The binder covers a patch of the target built from a few β-strands and the loops beside them. Its middle is basic and partly greasy, with arginines next to isoleucines. Around that lie two acidic side chains, a loop with a cysteine and a histidine, and a polar, glycine-containing rim. The target is a Rieske domain-containing protein from Parenemella sanctibonifatiensis; Rieske domains typically hold an iron-sulfur cluster through cysteines and histidines. The binder is an antibody Fv, a heavy and a light variable domain. Structures and changes in binding alike are computed by a model that judges predicted interfaces, and nothing here is measured.

Target sequence: MTPSRRMILGSAAALTAAVATGCQRGVKQPAEVAPLTIKKSDIPVGQAVIFTEGYVVSQPVEGEFHAYSNICTHQHCPIGRIIDGVAECSCHGSRFDPTDGSVVQGPATVGLTEALITDQGEELKLQL

Starting design: VH: QVQLKQSGAELMKPGASVKISCKATGYTFTNKYMEWVKQRPGHGLEWIGEIFASEGRTNYNEKFKGKATLTADTSSNTAYMQLSSLTSEDSAVYYCARFGNDYDSGILPLGFDFWGQGTSVTVSS VL: DIQLTQSPASLSASVGETVTITCRASGNIVNDLAWYQQKQGKSPQLLVYNADNLADGVPSRFSGSGSGTQYSLKINSLQPEDFGNYYCQHYGKYPFTFGGGTKLELK

The predicted pose of the binder on its target:
């Protein structure tokens, strides 16, 4: 590890921190979201739940789970509501299907970032 | 400071139409739903519907489809509800309210976090 | 449609008492439930959202609890300004609905 490399990484970290501070307005962007462990019982069958730690999780059929980032792909605003199983962005009203992350209604044109799920029995570990 | 200011009381004849305004200040009008609620003595609170101002997207309680029409004017930050074909059953106080989902607070969703002062509509018999 | 059944419909209590109001949903609403206070002649005011979160400026003597289909609002040590009407309301699916209300009166 070279001294200049460590200083350059510090500069990149400072840039990342400045970008995160300027972009977050109280939310973490997908690249900054920590892994999260949740209980399967927190997601009713046939429904989806917002986890403000950075995820939207659905269980459309018992035992089948899908997880996505809670950040809208249009302008990086958070999902603010789930009504009748449709996730809505809080800024411009883009709508997403939380079961596959697909866009239901613009202005977003790209689906939500998929999260990895590790099934731990009664719990799920989520990672972006 | 979030404020919702509604238009004044209305005395109306049966069969007429009335349009109630709700002017929003203190937040970004275009990125929140505006909710409308009816209250009659003895009938509690009834949700009429909502509008998302940036797109004019509406969702109505089926009970009020054909009775209420929701619109928004983003140039004036004002939401409107028109009630048509008025009857005595439409005599009520009508509220606008904001659906709170301000992610900057770190808490989502927030329920109906700010309410207008109410607009009384009286339909003569 | 999800119906909210609120109990009791009316309640008489004295200043300093603790009261509990309940709200039962006809289907699971995943804690998308709010409580409002409405004093005579005034607009409703948000007390609790997401079942158990106090809105800004609401005294800590108010608390919400519950999950699934069963929810409660508790008011510890009633104050004179707490008398009025209370409503639960859900926003988990369309249409949004309110409970029938609870009138809290001074005994």
């Amino acid at each position: 590890m070279t001294p200049s490399r460590r200083m350059i990484l510090g500069s990149a970290a400072a840039l990342t921190a400045a970008v995160a501070t300027g972009c977050q307005r109280g939310v973490k962007q997908p690249a900054e979201v920590a892994p999260l462990t949740i209980k399967k019982s927190d997601i009713p069958v046939g429904q989806a739940v917002i986890f403000t730690e950075g995820y939207v999780v659905s269980q459309p059929v018992e035992g089948e789970f899908h997880a996505y980032s809670n950040i809208c792909t249009h302008q990086h605003c958070p999902i603010g509501r789930i009504i009748d199983g449709v996730a809505e962005c809080s800024c411009h009203g883009s709508r997403f299907d939380p079961t596959d992350g697909s866009v239901v209604q613009g202005p977003a044109t790209v689906g939500l970032t998929e999260a990895l799920i590790t099934d731990q029995g009664e719990e799920l570990k989520l990672q972006l | 400071q979030v404020q919702l200011k509604q238009s004044g009381a209305e005395l109306m004849k049966p069969g007429a139409s009335v349009k109630i305004s709700c002017k929003a200040t203190g937040y970004t009008f275009t990125n929140k739903y505006m909710e409308w609620v009816k209250q009659r003595p003895g009938h509690g609170l009834e949700w009429i519907g909502e509008i998302f101002a940036s797109e004019g997207r509406t969702n109505y309680n089926e009970k009020f489809k054909g009775k209420a029409t929701l619109t928004a004017d983003t140039s004036s930050n004002t939401a409107y509800m028109q009630l048509s074909s008025l009857t005595s059953e439409d005599s009520a106080v009508y509220y606008c309210a904001r659906f709170g989902n301000d992610y900057d607070s770190g808490i989502l969703p927030l329920g109906f976090d700010f309410w207008g002062q109410g607009t009384s509509v009286t339909v003569s018999s | 449609d999800i119906q909210l059944t609120q109990s009791p419909a009316s309640l008489s209590a004295s200043v300093g008492e603790t009261v509990t109001i309940t709200c039962r949903a006809s289907g699971n609403i995943v804690n998308d439930l709010a409580w409002y206070q409405q004093k005579q002649g005034k607009s409703p005011q948000l007390l609790v959202y997401n079942a158990d979160n106090l809105a800004d400026g609401v005294p800590s003597r108010f608390s919400g609890s519950g999950s699934g289909t069963q929810y409660s609002l508790k008011i510890n040590s009633l104050q004179p300004e707490d008398f009025g009407n209370y409503y639960c309301q859900h926003y988990g699916k369309y249409p949004f609905t309110f409970g029938g209300g609870t009138k809290l009166e001074l005994k």

Numbering runs sequentially along each chain. Binder residues are marked heavy or light; the others named belong to the target.

In the starting model, heavy E35 and heavy E50 form salt bridges with the target's R81, and heavy Y33 and heavy F99 pack on it. Heavy F52 and heavy N31 lie against the loop around C91, while heavy R57 reaches the backbone of G93 and the side chain of Q105. On the light chain, Y94 and F96 pack on I83, and V30 and N28 meet the edge at Q47.

## Round 1

The swap is heavy E50D + F52Y, both in CDR-H2. Heavy E50 bridges to the target's R81; heavy F52 packs on C91, H92 and G93. Modeling suggests that, upon heavy E50D + F52Y, the binder loses a great deal of affinity for the target, so the running best stays as it was. The variant's predicted placement is too uncertain for its contacts to be read. Aspartate keeps the charge but is shorter than glutamate, so a weakened reach to R81 is one possible cause, though the two changes cannot be separated.

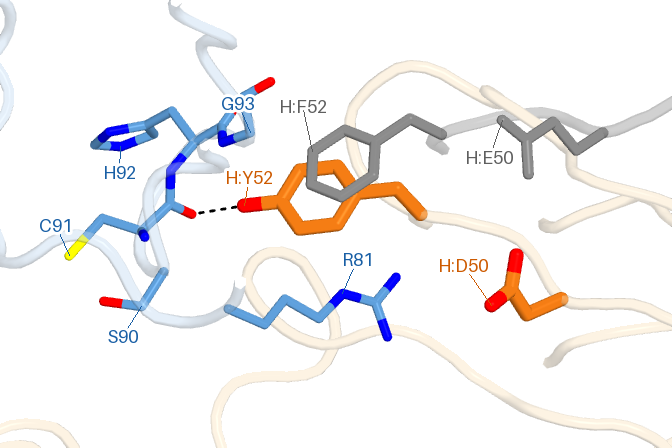
Close-up of heavy F52Y and heavy E50D, with the old side chains gray, the new ones orange, and the target's R81, S90, C91, H92 and G93 blue. These views use one predicted model apiece and draw its polar contacts as dashes; the text goes by what most predictions agree on, which may be fewer bonds.

## Round 2

The swap is heavy F52L + heavy S105D + light D32S, in CDR-H2, CDR-H3 and CDR-L1. Heavy F52 packs on the target's C91, H92 and G93; the other two residues have no steady contact. The heavy F52L + heavy S105D + light D32S variant is predicted to bind the target better, and all three changes are carried forward. Heavy L52 now packs on H92 alone, and heavy D105 only grazes T52. Nearby, heavy S54 bonds to the backbone of C91, heavy E55 packs on H92, and heavy R57 bonds to the backbone of G106. The smaller leucine may give these neighbors room, but the gain belongs to the trio.

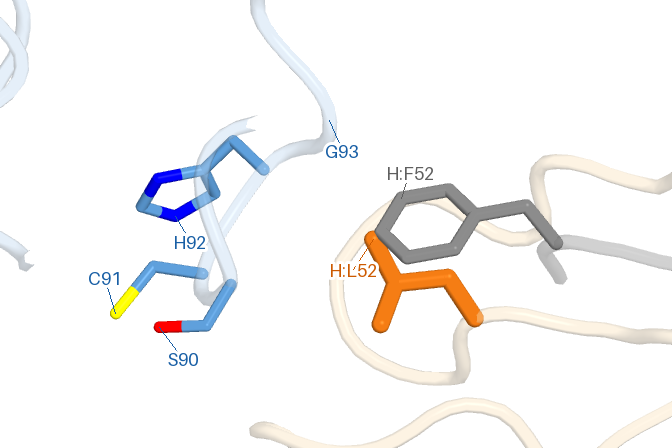
Close-up of heavy F52L, with the target's S90, C91, H92 and G93.

## Round 3

The swap is heavy P109I + heavy F112L + light Y94F. The two CDR-H3 residues have no steady target contact. Light Y94, in CDR-L3, hydrogen-bonds to R81, packs on I83 and bonds through its backbone to D84. Carrying heavy P109I + heavy F112L + light Y94F, the binder is probably no different from the running best, which is kept. Light F94 still packs on I83, but without a hydroxyl it cannot keep the side-chain bond to R81. The whole pose shifts: heavy Y33 and heavy L52 now pack on S90, while heavy R57 loses the backbone of G106. These gains and losses may roughly cancel.

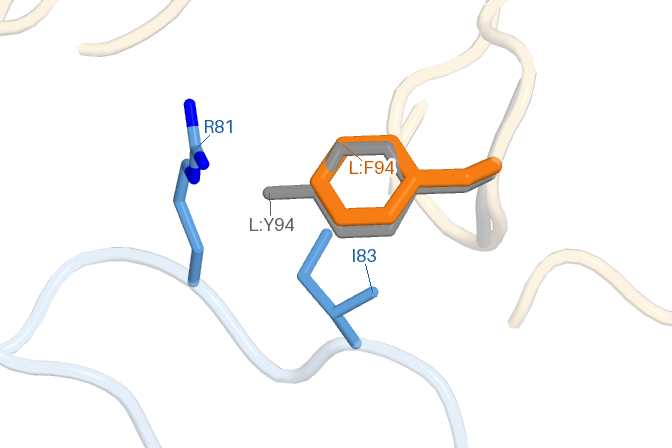
Close-up of light Y94F, with the old binder laid onto the new pose and the target's R81 and I83 shown.

## Round 4

The swap is heavy G56D + heavy F112L + light Y94F. Heavy G56, in CDR-H2, and heavy F112 have no steady target contact; light Y94 has the contacts given in round 3. The heavy G56D + heavy F112L + light Y94F variant, modelled in complex with the target, is seemingly no different as a binder, and the running best is kept. Light F94 again holds I83, and neither heavy D56 nor heavy L112 gains a steady contact. In a shifted pose, heavy E55 packs on P107 while heavy E35 loses its salt bridge with R81, perhaps another rough balance.

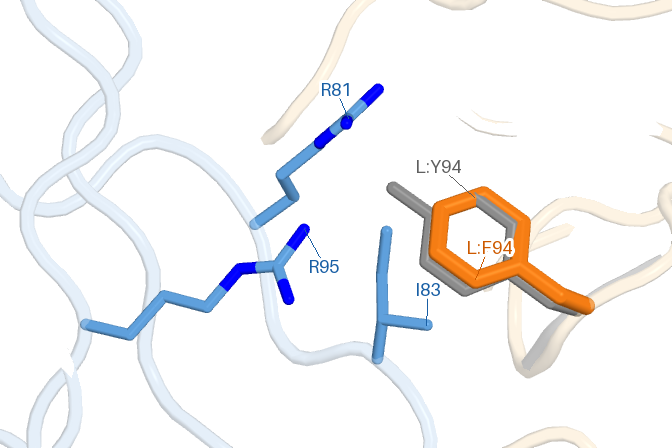
Close-up of light Y94F, with the old binder laid onto the new pose and the target's R81, I83 and R95 shown.

## Round 5

The swap is heavy L52P + Y103S. Heavy L52 packs on the target's H92; heavy Y103, in CDR-H3, packs on V27 and P78. Predicted affinity after heavy L52P + Y103S stands far below that of the running best, which is unchanged. Heavy P52 still packs on H92, but heavy S103 has no steady contact. The pose shifts, heavy R57 loses its hold on G93, and heavy E50 comes close to the like-charged E88. Serine is small and has no ring, so the lost packing at position 103 is a likely contributor.

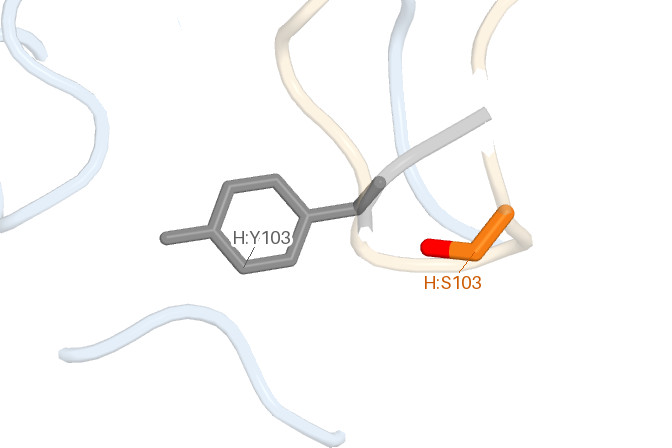
Close-up of heavy Y103S, with the old binder laid onto the new pose and no target residue near enough to be drawn.

## Round 6

The swap is heavy L52P + S54N + Y103E. Heavy L52 packs on H92, heavy S54 bonds to the backbone of C91, and heavy Y103 packs on V27 and P78. Versus the running best, heavy L52P + S54N + Y103E is predicted to bind worse, and none of it is kept. Heavy N54 keeps its bond to C91 and adds a hydrogen bond and packing to H92, yet heavy E103 has no steady contact. Heavy R57 again loses G93, and heavy E50 again nears E88. A charged, ringless side chain is probably a poor replacement for tyrosine beside V27 and P78.

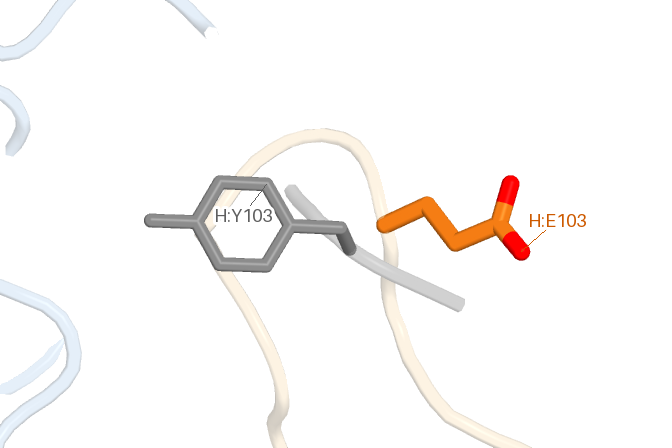
Close-up of heavy Y103E, with the old binder laid onto the new pose and no target residue near enough to be drawn.

## Round 7

The swap is heavy L110S + light Y94F. Heavy L110, in CDR-H3, has no steady target contact; light Y94 bonds to R81 and D84 and packs on I83. Modeling suggests that, upon heavy L110S + light Y94F, the binder gains affinity for the target, and both changes are carried forward. Light F94 keeps I83, and heavy S110 still touches nothing steadily. Elsewhere in CDR-H3, heavy Y103 bonds to the backbone of I79, and heavy I107 packs on V49 and F51. Those new contacts may account for the gain, though how the swap brings them about is unclear.

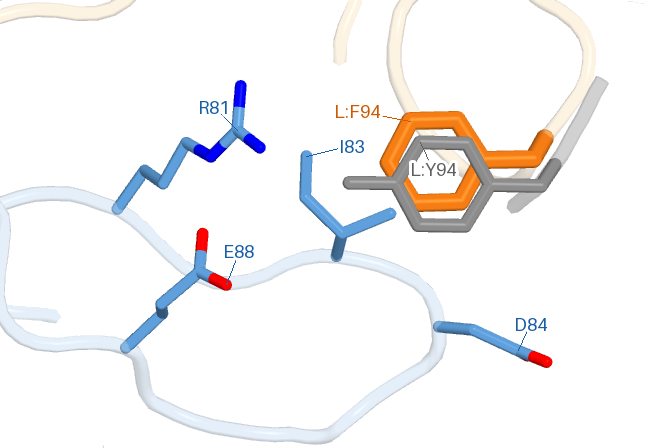
Close-up of light Y94F, with the target's R81, I83, D84 and E88.

## Round 8

The swap is heavy G106K + light F94I. Heavy G106, in CDR-H3, hydrogen-bonds through its backbone to the target's T52; light F94 packs on I83. The heavy G106K + light F94I variant is predicted to bind the target worse, and the running best stays. Light I94 still packs on I83, but heavy K106 only skims T52 and E53. Lysine's bulk may disturb a close backbone contact that glycine allows, although the isoleucine could also contribute.

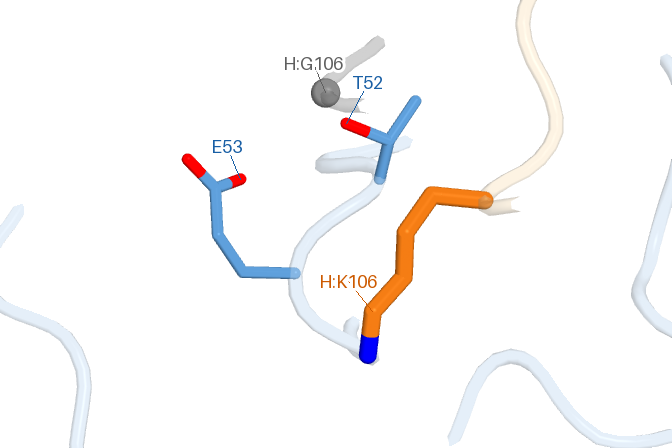
Close-up of heavy G106K, with the old binder laid onto the new pose and the target's T52 and E53 shown.

## Round 9

The swap is heavy G56D + F112L, at two positions without steady target contact. Carrying heavy G56D + F112L, the binder is probably stronger than the running best, and both changes are carried forward. Neither new side chain touches the target steadily. The pose shifts: heavy E55 moves from H92 to P107, heavy R57 packs on Q105, and heavy N101 packs on S90, while heavy E35 loses R81 and heavy S54 loses C91. The contacts do not clearly explain the gain. This design differs from the round 4 variant only by heavy L110S, which suggests that serine at 110 helps in this setting.

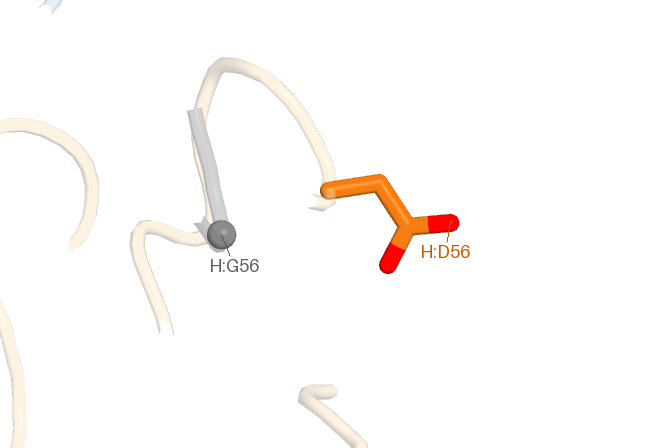
Close-up of heavy G56D, with no target residue near enough to be drawn.

## Round 10

The swap is light G92E + K93E, side by side in CDR-L3. Light G92 pairs backbone to backbone with the target's D84, and light K93 packs on that same residue. The light G92E + K93E variant, modelled in complex with the target, is seemingly a much weaker binder, and the running best stays. The backbone pairing survives, but both glutamates now sit close to D84. Repulsion between like charges is the likely reason.

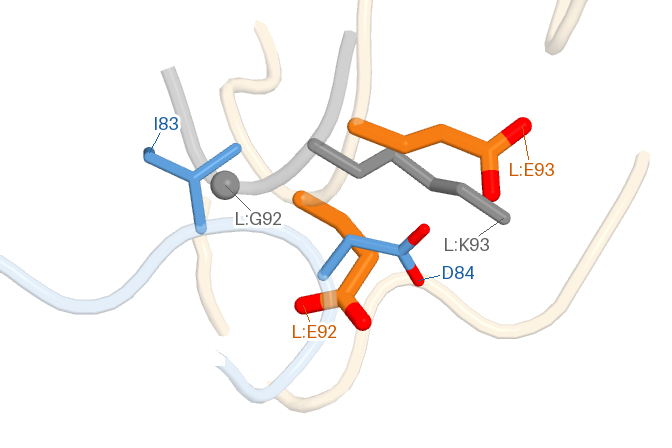
Close-up of light G92E and light K93E, with the target's I83 and D84.

## Round 11

The swap is heavy F99S + D104Q, both in CDR-H3. Heavy F99 packs on the target's R81, and heavy D104 forms a salt bridge with R25. Predicted affinity after heavy F99S + D104Q stands far below that of the running best, which is kept. The new placement is too uncertain to read contacts from. Serine lacks the aromatic ring and glutamine lacks the charge, so either loss, or both, could matter.

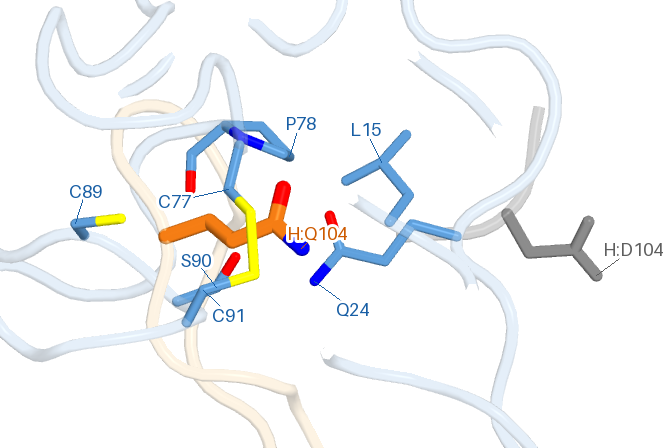
Close-up of heavy D104Q, with the variant laid onto the earlier design's pose and the target's L15, Q24, C77, P78, C89, S90 and C91 shown.

## Round 12

The swap is heavy T28F + N101E. Heavy T28, in CDR-H1, has no steady target contact; heavy N101, in CDR-H3, packs on S90. Versus the running best, heavy T28F + N101E is predicted to bind much worse, and neither change is kept. Heavy E101 does hydrogen-bond to S90, and heavy F28 touches nothing steadily. But the pose shifts, and heavy Y103 and heavy D104 lose their bonds to R25. Those losses may outweigh the new bond; which swap causes them is not settled.

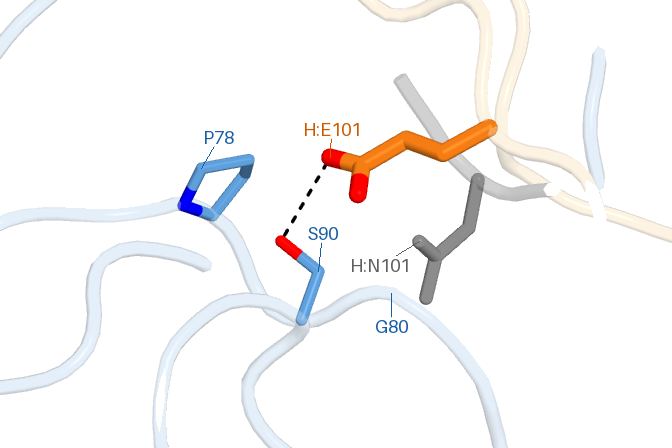
Close-up of heavy N101E, with the target's P78, G80 and S90.

## Round 13

The swap is heavy R57K + Y103F. Heavy R57 forms a salt bridge with E88, bonds to the backbones of G93 and G106, and packs on G93 and Q105. Heavy Y103 packs on Q24, G26, V27, T52 and P78, pairs with the backbone of R25, and bonds to the backbone of T52. Modeling suggests that, upon heavy R57K + Y103F, the binder loses a great deal of affinity for the target, so the running best stands. Heavy K57 keeps E88 and G93 but not G106 or Q105. Heavy F103 keeps V27, T52 and P78 but, lacking a hydroxyl, cannot make the side-chain bond to T52. Both reduced networks may contribute, even though heavy E35 regains R81.

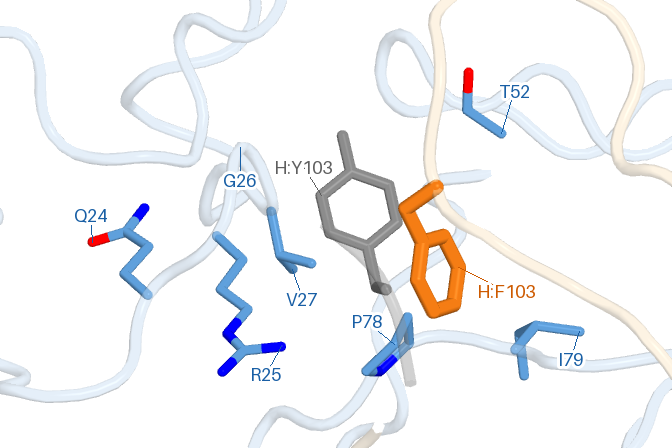
Close-up of heavy Y103F, with the target's Q24, R25, G26, V27, T52, P78 and I79.

## Round 14

The swap is heavy F99I + heavy Y103D + light Y91R. Heavy F99 packs on R81, heavy Y103 has the broad contacts given in round 13, and light Y91, in CDR-L3, lies loosely by I82 and I83. The heavy F99I + heavy Y103D + light Y91R variant is predicted to bind the target far worse, and the running best is kept. Heavy I99 and heavy D103 retain only marginal contact, with R81 and R25 respectively, and light R91 sits near the like-charged R81. Lost aromatic packing and added repulsion both fit the result, but their shares are unknown.

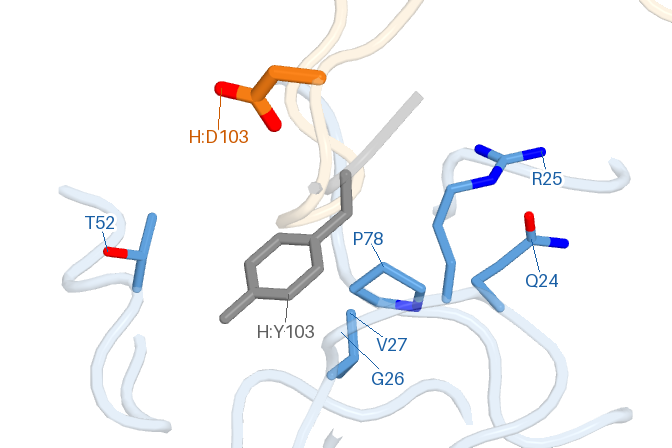
Close-up of heavy Y103D, with the target's Q24, R25, G26, V27, T52 and P78.

## The resulting design

The best design overall is the one reached in round 9. It carries heavy F52L, G56D, S105D, L110S and F112L with light D32S and Y94F, and is predicted to bind far better than the start.

Final design: VH: QVQLKQSGAELMKPGASVKISCKATGYTFTNKYMEWVKQRPGHGLEWIGEILASEDRTNYNEKFKGKATLTADTSSNTAYMQLSSLTSEDSAVYYCARFGNDYDDGILPSGLDFWGQGTSVTVSS VL: DIQLTQSPASLSASVGETVTITCRASGNIVNSLAWYQQKQGKSPQLLVYNADNLADGVPSRFSGSGSGTQYSLKINSLQPEDFGNYYCQHYGKFPFTFGGGTKLELK

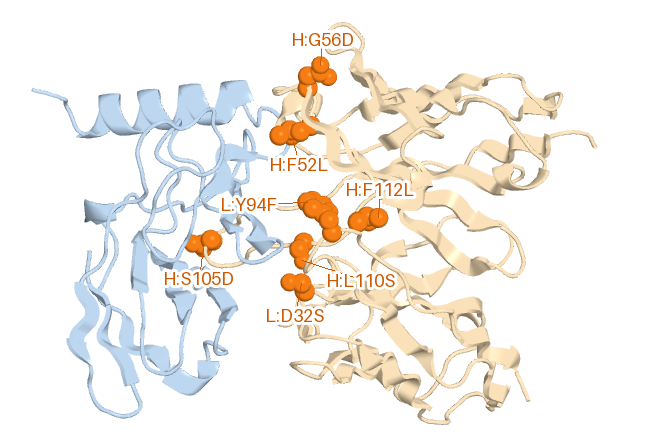
The whole final complex, with the target pale blue, the binder pale orange, and the side chains that differ from the start shown as orange spheres.

## What this target wants from a binder

The predictions favor an acidic and aromatic grip on the target's R81: glutamate at heavy 50 and phenylalanine at heavy 99. Aspartate at 50, and serine or isoleucine at 99, appear only in much weaker variants, always with other changes.

Heavy 103 wants tyrosine, with both its ring and its hydroxyl. Serine, glutamate, aspartate and phenylalanine all accompany losses, though never alone. Beside it, an acid at heavy 104 suits R25, and glycine at heavy 106 suits the close approach to T52. Arginine at heavy 57 is favored for joining E88 to the G93 and G106 backbones; lysine makes fewer of those contacts.

At heavy 52, leucine sits in the best design, while tyrosine and proline appear only in losing combinations. On the light chain, 94 wants a hydrophobic side chain against I83. Phenylalanine serves well there despite losing tyrosine's bond to R81, and isoleucine is less certain. Near D84, avoid acids at light 92 and 93; near R81, avoid a positive charge at light 91.

Finally, positions without target contact can still matter. Serine at heavy 110 appears to help, and aspartate at 56 with leucine at 112 helps as a pair in the later background, for reasons the contacts do not show.